Client: What is the target, and where does the binder sit?

Consultant: It is a DUF3127 domain-containing protein from Prevotella, possibly a single domain of it. The site spans strands, a short helical stretch and an adjoining loop, mixing hydrophobic and positively charged side chains. All structures and binding outcomes here come from computation, not experiment.

Client: The binder is a nanobody, and I number both chains sequentially.

Target: MEDLENVVFKVKALQPVVKGISQRDGQAWQRRDVVLEAEENVVYPDALVATLHGSMIEKFTLQEGDRLKVSLHYGVRQWQDRWFNDIRIIKFERV

Starting nanobody: QVQLQESGGGLVQAGGSLRLSCAASGSAVSDNVITWYRQAPGKQREWVATMDPDGRTYYASSVEGRFTLSRDNAKNTVYLQMNSLKPEDTAVYYCNLWDGYTDYWGQGTQVTVSS

Computed backbone of the complex, before any changes:
Amino acid sequence: MEDLENVVFKVKALQPVVKGISQRDGQAWQRRDVVLEAEENVVYPDALVATLHGSMIEKFTLQEGDRLKVSLHYGVRQWQDRWFNDIRIIKFERV
Amino acid sequence: QVQLQESGGGLVQAGGSLRLSCAASGSAVSDNVITWYRQAPGKQREWVATMDPDGRTYYASSVEGRFTLSRDNAKNTVYLQMNSLKPEDTAVYYCNLWDGYTDYWGQGTQVTVSS
Repeated sequence: MEDLENVVFKVKALQPVVKGISQRDGQAWQRRDVVLEAEENVVYPDALVATLHGSMIEKFTLQEGDRLKVSLHYGVRQWQDRWFNDIRIIKFERV
Repeated sequence: QVQLQESGGGLVQAGGSLRLSCAASGSAVSDNVITWYRQAPGKQREWVATMDPDGRTYYASSVEGRFTLSRDNAKNTVYLQMNSLKPEDTAVYYCNLWDGYTDYWGQGTQVTVSS
């Protein structure tokens, strides 16, 4: 995985923290989607949604407007026979 | 002051195993993101594996299924169990601790896999 990209992303939006209890094992979970937009001077910059999971949310805080280089895990999840991206923030560097 | 010390490297034949250790002081491994990287001579440093504070693990495709991260919080140490080693795994292995703001690095430990 190529986590050390030199692209600077801006935090365009922070979605609300979503919490739940896993039906499988009863464990609490939480996630927060982060909209990352490449810092480029075009009408539609490259963008993606990446997620902070679990205690990452409290320990590694972000704000809208933060400028970051990010390390991402590029995953998928399957739900009802459909595949979805599951892109996770592993770490980041503030620029 | 966060400090990291890698150990457990050495010379091993292909197909063999090694366990690397990353002992931390100054911050708990369970509060931080711990990452192993490796660098072979003349190559760029390559991501190997990461453990987040909740204990979730992520692996590079080249090592998945062969390498396993674990930790011992009482010893403040993260382990990289490396099985089914290949000559392509030969590199200096570096431990990194990221606290949300700063990356801290160890000095590295050499792993050499002979055919």

The first mutant is T50D/D54E/Y58E, all in CDR2. Binder T50 packs on target I90, D54 hydrogen-bonds to target S55, and Y58 lies against target H73, R88 and I90. What happens?

Consultant: It is a much poorer predicted binder, with no reliable pose. Acids probably make bad neighbours for hydrophobic I90. The start remains the incumbent, the design each mutant is built on and compared with.

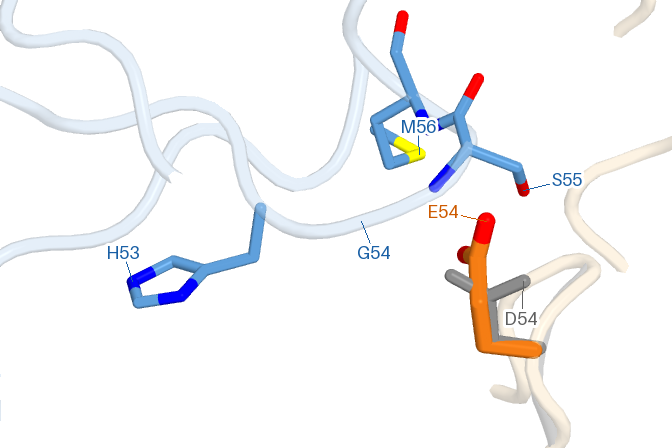
D54E overlaid on the starting pose near target S55 and M56, with the old side chain gray, the new one orange and target residues blue. Throughout, dashed lines are the polar contacts of just the one model drawn; the text goes by what most predictions agree on, which may be fewer bonds.

Client: And D52S/R56A/Y58F? In CDR2, D52 grazes target M56, R56 sits near the like-charged target R88, and Y58 rests on that arginine.

Consultant: This is a poorer predicted binder, and its placement is uncertain. Any relief of charge repulsion may be outweighed by losing the aspartate or the tyrosine hydroxyl.

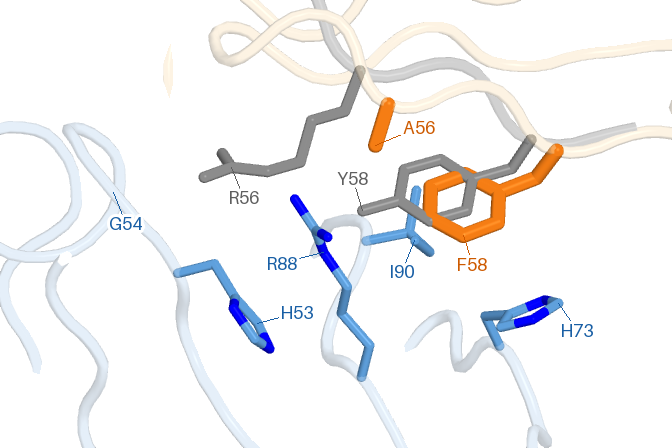
Y58F and R56A near target H73, R88 and I90.

Client: What about T50Y/W98F/D99N? T50 meets target I90. In CDR3, W98 packs on target F60, K91 and F92 and hydrogen-bonds to the F92 backbone, while D99 brushes F60.

Consultant: It is a better predicted binder and becomes the incumbent. Y50 packs on target I90 and H73 and hydrogen-bonds to H73. F98 keeps the tryptophan's packing without its hydrogen bond, and N99 stays marginal. The pose shifts: framework Y37 and W47 gain hydrogen bonds to target S71 and the L72 backbone, R56 leaves target R88, and some CDR2 packing goes. Fuller coverage of the strands may explain the gain, though no mutation is isolated.

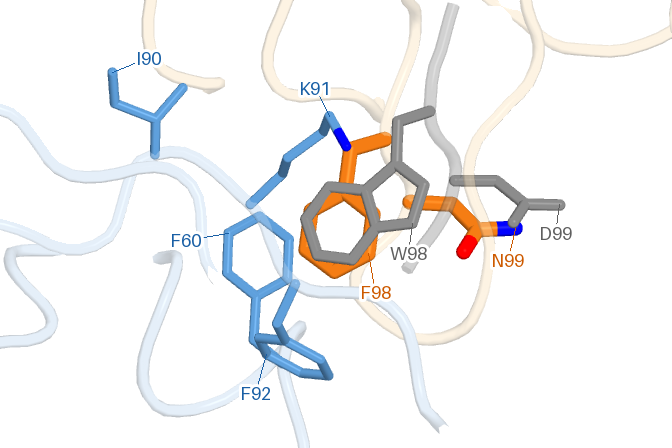
W98F and D99N beside target F60, K91 and F92.

Client: Next is P53A/G100E/D103P. P53 in CDR2 packs on target M56 and K59. In CDR3, G100 skims the target around F60, and D103 forms a salt bridge with target K91.

Consultant: The result is a far poorer predicted binder with no dependable pose. Proline cannot make that salt bridge, and glutamate may crowd the glycine's space.

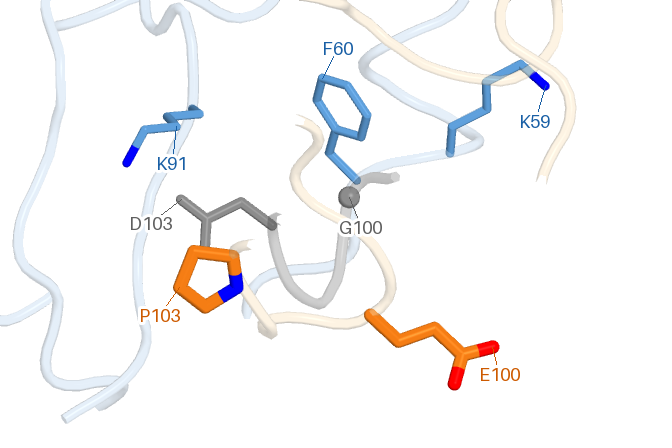
G100E and D103P overlaid on the incumbent's pose near target K59, F60 and K91.

Client: How does T35W/F98K/N99W fare? T35 in CDR1 packs on target I90, F98 sits against target F60, K91 and F92, and N99 only grazes target K59 and F60.

Consultant: No convincing complex emerges, and it is a much poorer predicted binder. Lysine brings positive charge to a hydrophobic patch beside target K91, and tryptophan may be too large at 35.

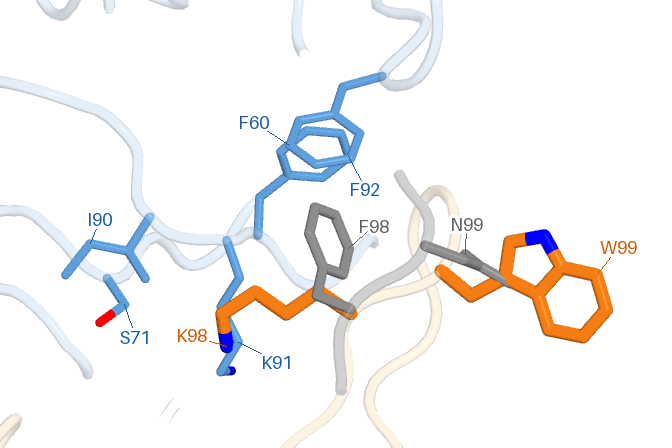
F98K and N99W overlaid on the incumbent's pose near target F60, K91 and F92.

Client: Consider T35M/F98Y/Y101D. T35 and F98 have those same contacts, and Y101 in CDR3 just reaches target R94.

Consultant: It makes a far poorer predicted binder, without a settled pose. The added hydroxyl at 98 may lack room or a partner, but either other mutation could be responsible.

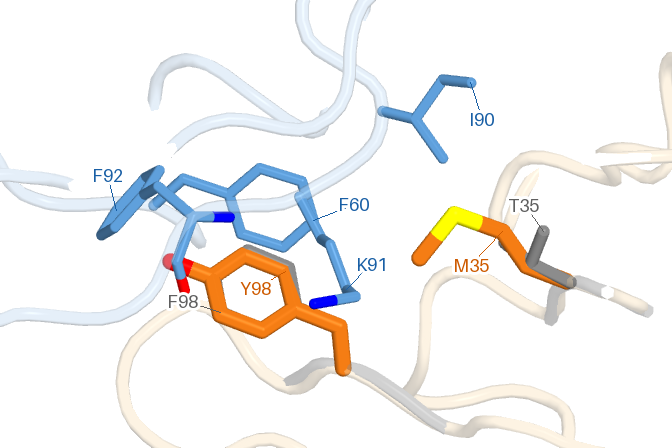
F98Y and T35M overlaid on the incumbent's pose near target F60, I90 and F92.

Client: And R56E/N96F/D103E? R56 now brushes target Q27 and A28. N96 in CDR3 packs on target K91, which D103 holds by its salt bridge.

Consultant: The mutant is a much poorer predicted binder and cannot be placed reliably. The charge at 103 survives, so a longer acid and a bulky ring may simply fit badly around the lysine.

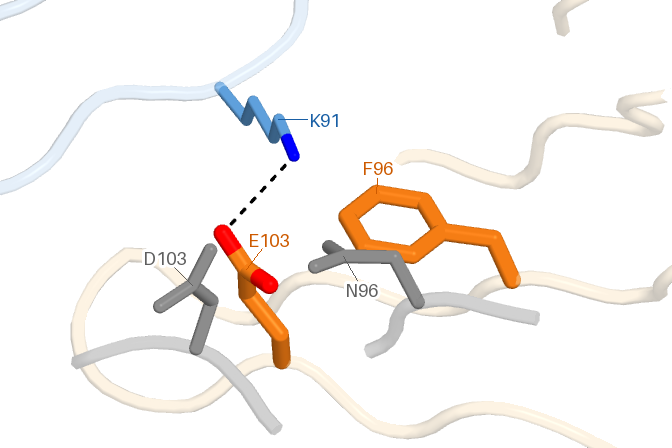
D103E and N96F beside target K91.

Client: What of N96T/F98R/Y101V? N96 leans on target K91, F98 on the F60 and F92 patch, and Y101 lightly on target R94.

Consultant: A far poorer predicted binder results, with its pose unresolved. Arginine, like lysine, probably clashes with that patch's chemistry.

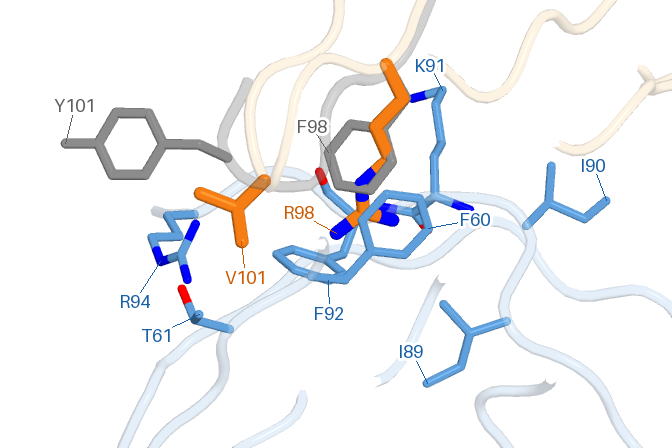
F98R and Y101V overlaid on the incumbent's pose near target F60, K91, F92 and R94.

Client: Then T35S/R56D/Y101V? T35 packs on target I90, while R56 and Y101 have only glancing contacts, with target Q27 and A28 and with R94 respectively.

Consultant: It is a much poorer predicted binder, although it still docks. S35 hardly reaches I90, D56 and V101 have no stable partners, and the hydrogen bonds from binder Y37, W47 and Y50 disappear. Losing threonine's methyl may loosen the seating on the strands.

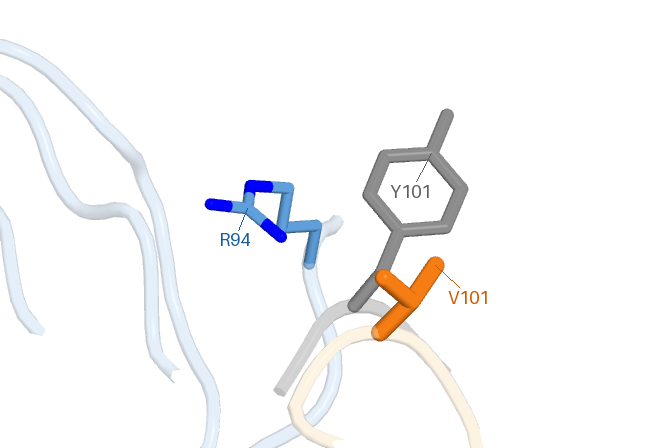
Y101V near target R94.

Client: How about Y50S/F98H/Y101F? Y50 engages target H73 and I90, F98 covers target F60 and F92, and Y101 skims target R94.

Consultant: This gives a far poorer predicted binder with no trustworthy pose. Serine likely cannot span the tyrosine's contacts, and histidine is more polar than the ring it replaces.

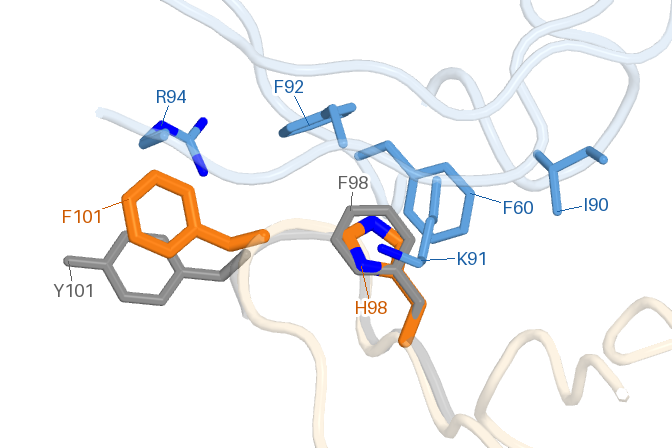
F98H and Y101F overlaid on the incumbent's pose near target F60, F92 and R94.

Client: And D31G/P53T/R56Y? D31 in CDR1 now only brushes target K59, P53 packs on target M56 and K59, and R56 grazes target Q27 and A28.

Consultant: It is a much better predicted binder and takes over as incumbent. T53 keeps proline's packing and adds hydrogen bonds to target S55 and the M56 backbone. G31 stays marginal, and Y56 has no lasting contact. Elsewhere, binder N32 hydrogen-bonds to target K59, D52 packs on M56, and G100 pairs backbone to backbone with target T61. Threonine plausibly suits this helix by offering both a methyl and a hydroxyl, but the credit belongs to the mutations together.

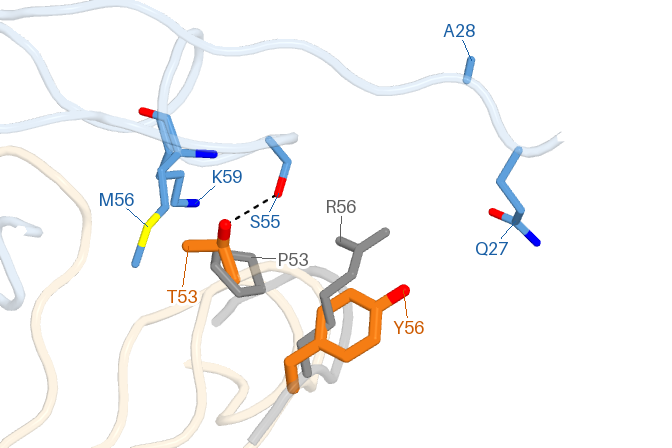
P53T and R56Y with target Q27, A28, S55, M56 and K59.

Client: What about Y58H/G100L/Y101H? Y58 packs on target H73 and R88 and hydrogen-bonds to R88. G100 bonds to target T61, and Y101 skims target T61, F92 and R94.

Consultant: That is a far poorer predicted binder, lacking a clear pose. Leucine may obstruct the close backbone approach, and histidine may fall short of R88.

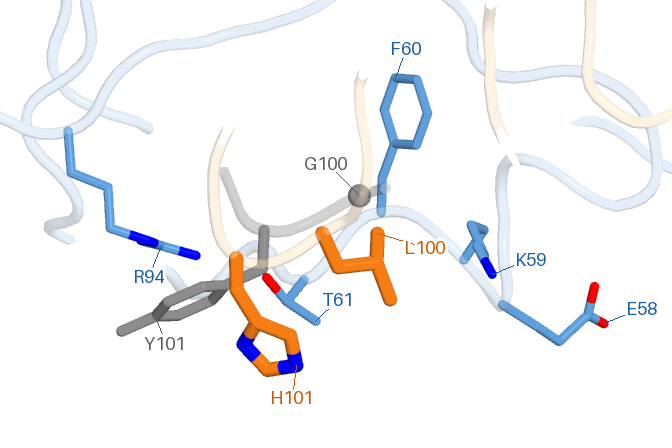
G100L and Y101H overlaid on the incumbent's pose near target F60, T61 and R94.

Client: Take D52G/Y58F/F98L. D52 packs on target M56, Y58 bonds to target R88, and F98 lies on target F60, K91 and F92.

Consultant: Its pose is indeterminate, and it is a much poorer predicted binder. Each mutation removes something probably useful: a packing side chain, a hydroxyl and a flat aromatic face.

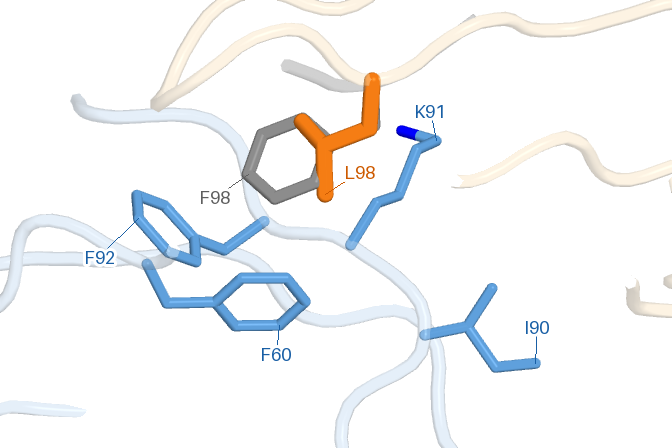
F98L overlaid on the incumbent's pose near target F60, K91 and F92.

Client: And Y50L/D54E/F98Y? Y50 bonds to target H73, D54 to the side chain and backbone of target S55, and F98 packs on the target's aromatic patch.

Consultant: Here too we get a far poorer predicted binder with no firm pose. Leucine cannot hydrogen-bond to H73, and glutamate may overshoot S55. D54E and F98Y have each appeared in a setback before, though never alone.

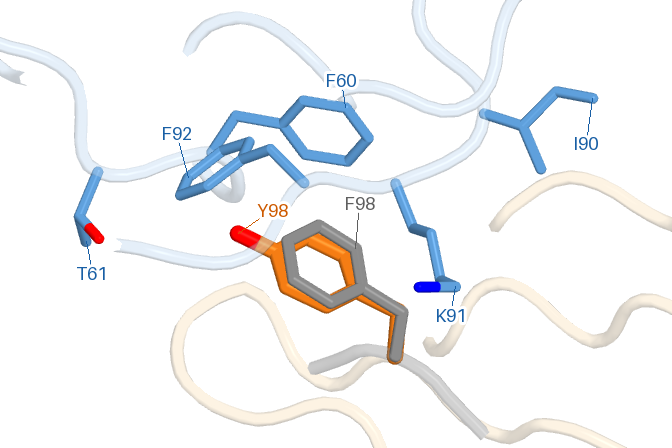
F98Y overlaid on the incumbent's pose near target F60, T61 and F92.

Client: What does T35I/Y50Q/Y101R do? T35 and Y50 both pack on target I90, Y50 also bonds to target H73, and Y101 lies loosely by target R94.

Consultant: It yields a much poorer predicted binder that cannot be positioned with confidence. Glutamine lacks the ring's packing surface, and arginine may be repelled by R94.

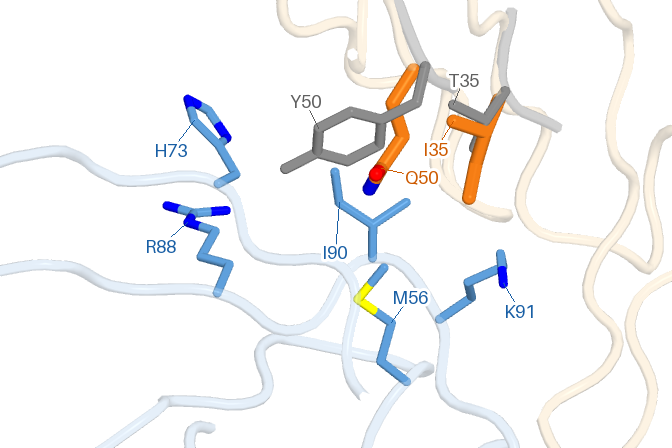
Y50Q and T35I overlaid on the incumbent's pose near target H73, R88 and I90.

Client: How about T35V/Y101E/D103S? T35 touches target I90, Y101 grazes target R94, and D103 pairs with target K91.

Consultant: It is a poorer predicted binder. V35 only brushes I90 and K91, E101 finds no steady partner, and S103 trades the salt bridge for a hydrogen bond, probably a weaker hold. Binder T53 moves from target K59 to F60, while N32 and D52 lose their contacts with K59 and M56.

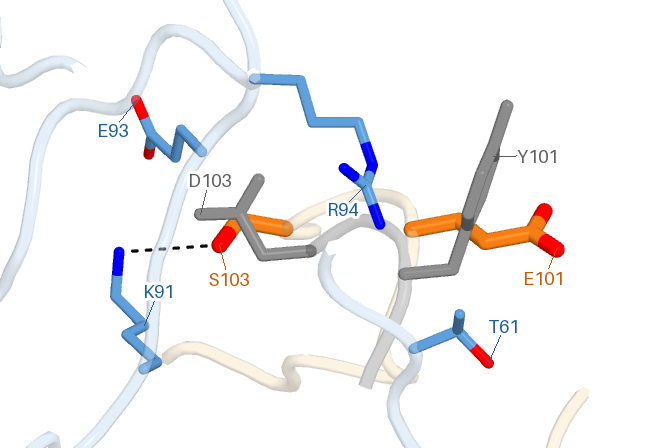
D103S and Y101E near target K91 and R94.

Client: And G31S/G100N/Y101H? G31 skims target K59, G100 bonds to target T61, and Y101 lightly meets target T61, F92 and R94.

Consultant: The mutant is a poorer predicted binder. N100 packs on target K59 and F60 and hydrogen-bonds to T61 and R94, while S31 loses touch and H101 only grazes R94. However, binder N32, T35 and D52 lose their holds on target K59, I90 and M56. The new contacts may come at the expense of the wider fit.

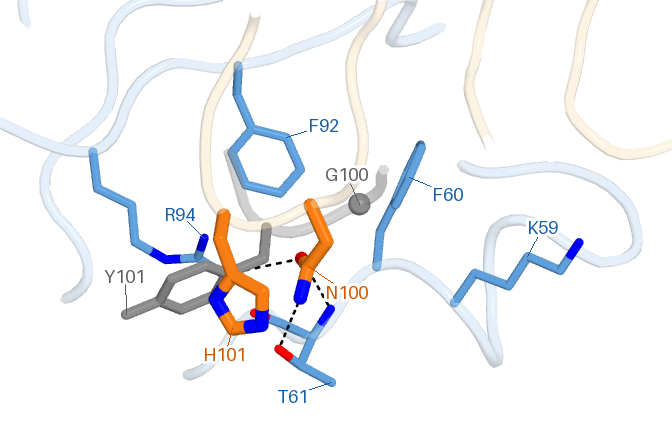
G100N and Y101H near target K59, F60, T61 and R94.

Client: Which design is best overall?

Consultant: The incumbent, carrying T50Y/W98F/D99N and D31G/P53T/R56Y. It is a far better predicted binder than the start, with a confidently modelled interface.

Its sequence: QVQLQESGGGLVQAGGSLRLSCAASGSAVSGNVITWYRQAPGKQREWVAYMDTDGYTYYASSVEGRFTLSRDNAKNTVYLQMNSLKPEDTAVYYCNLFNGYTDYWGQGTQVTVSS

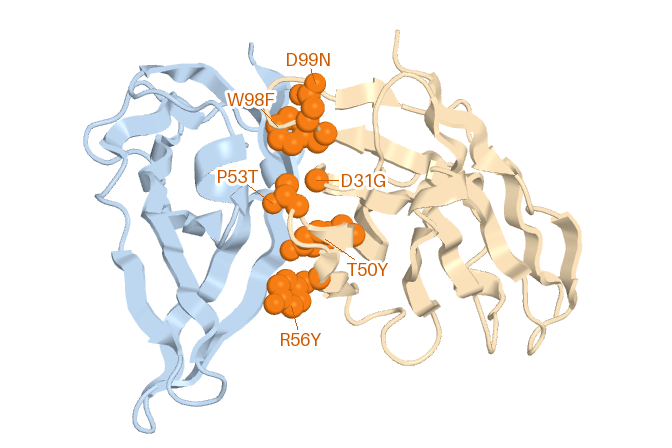
The whole final complex, with the target pale blue, the binder pale orange and side chains that differ from the start as orange spheres.

Client: So what does this target want?

Consultant: On the strands, the predictions favor aromatic packing with well-placed polar groups: binder Y50 on target H73 and I90, Y58 on H73 and R88, and framework Y37 and W47 bonding to S71 and L72. They favor phenylalanine at binder 98 against target F60, K91 and F92, a compact threonine at 35 on I90, and N96 and D103 around K91. Along the target's S55 to T61 stretch, they favor small polar side chains at binder 32 and 52 to 54, with glycine at 100 allowing backbone pairing.

They disfavor positive or polar replacements at binder 98, loss of either CDR2 tyrosine that contacts the strands, bulk at 35 or 100, and longer acids at 54 or 103. Because mutations always come in groups, each of these preferences is an inference.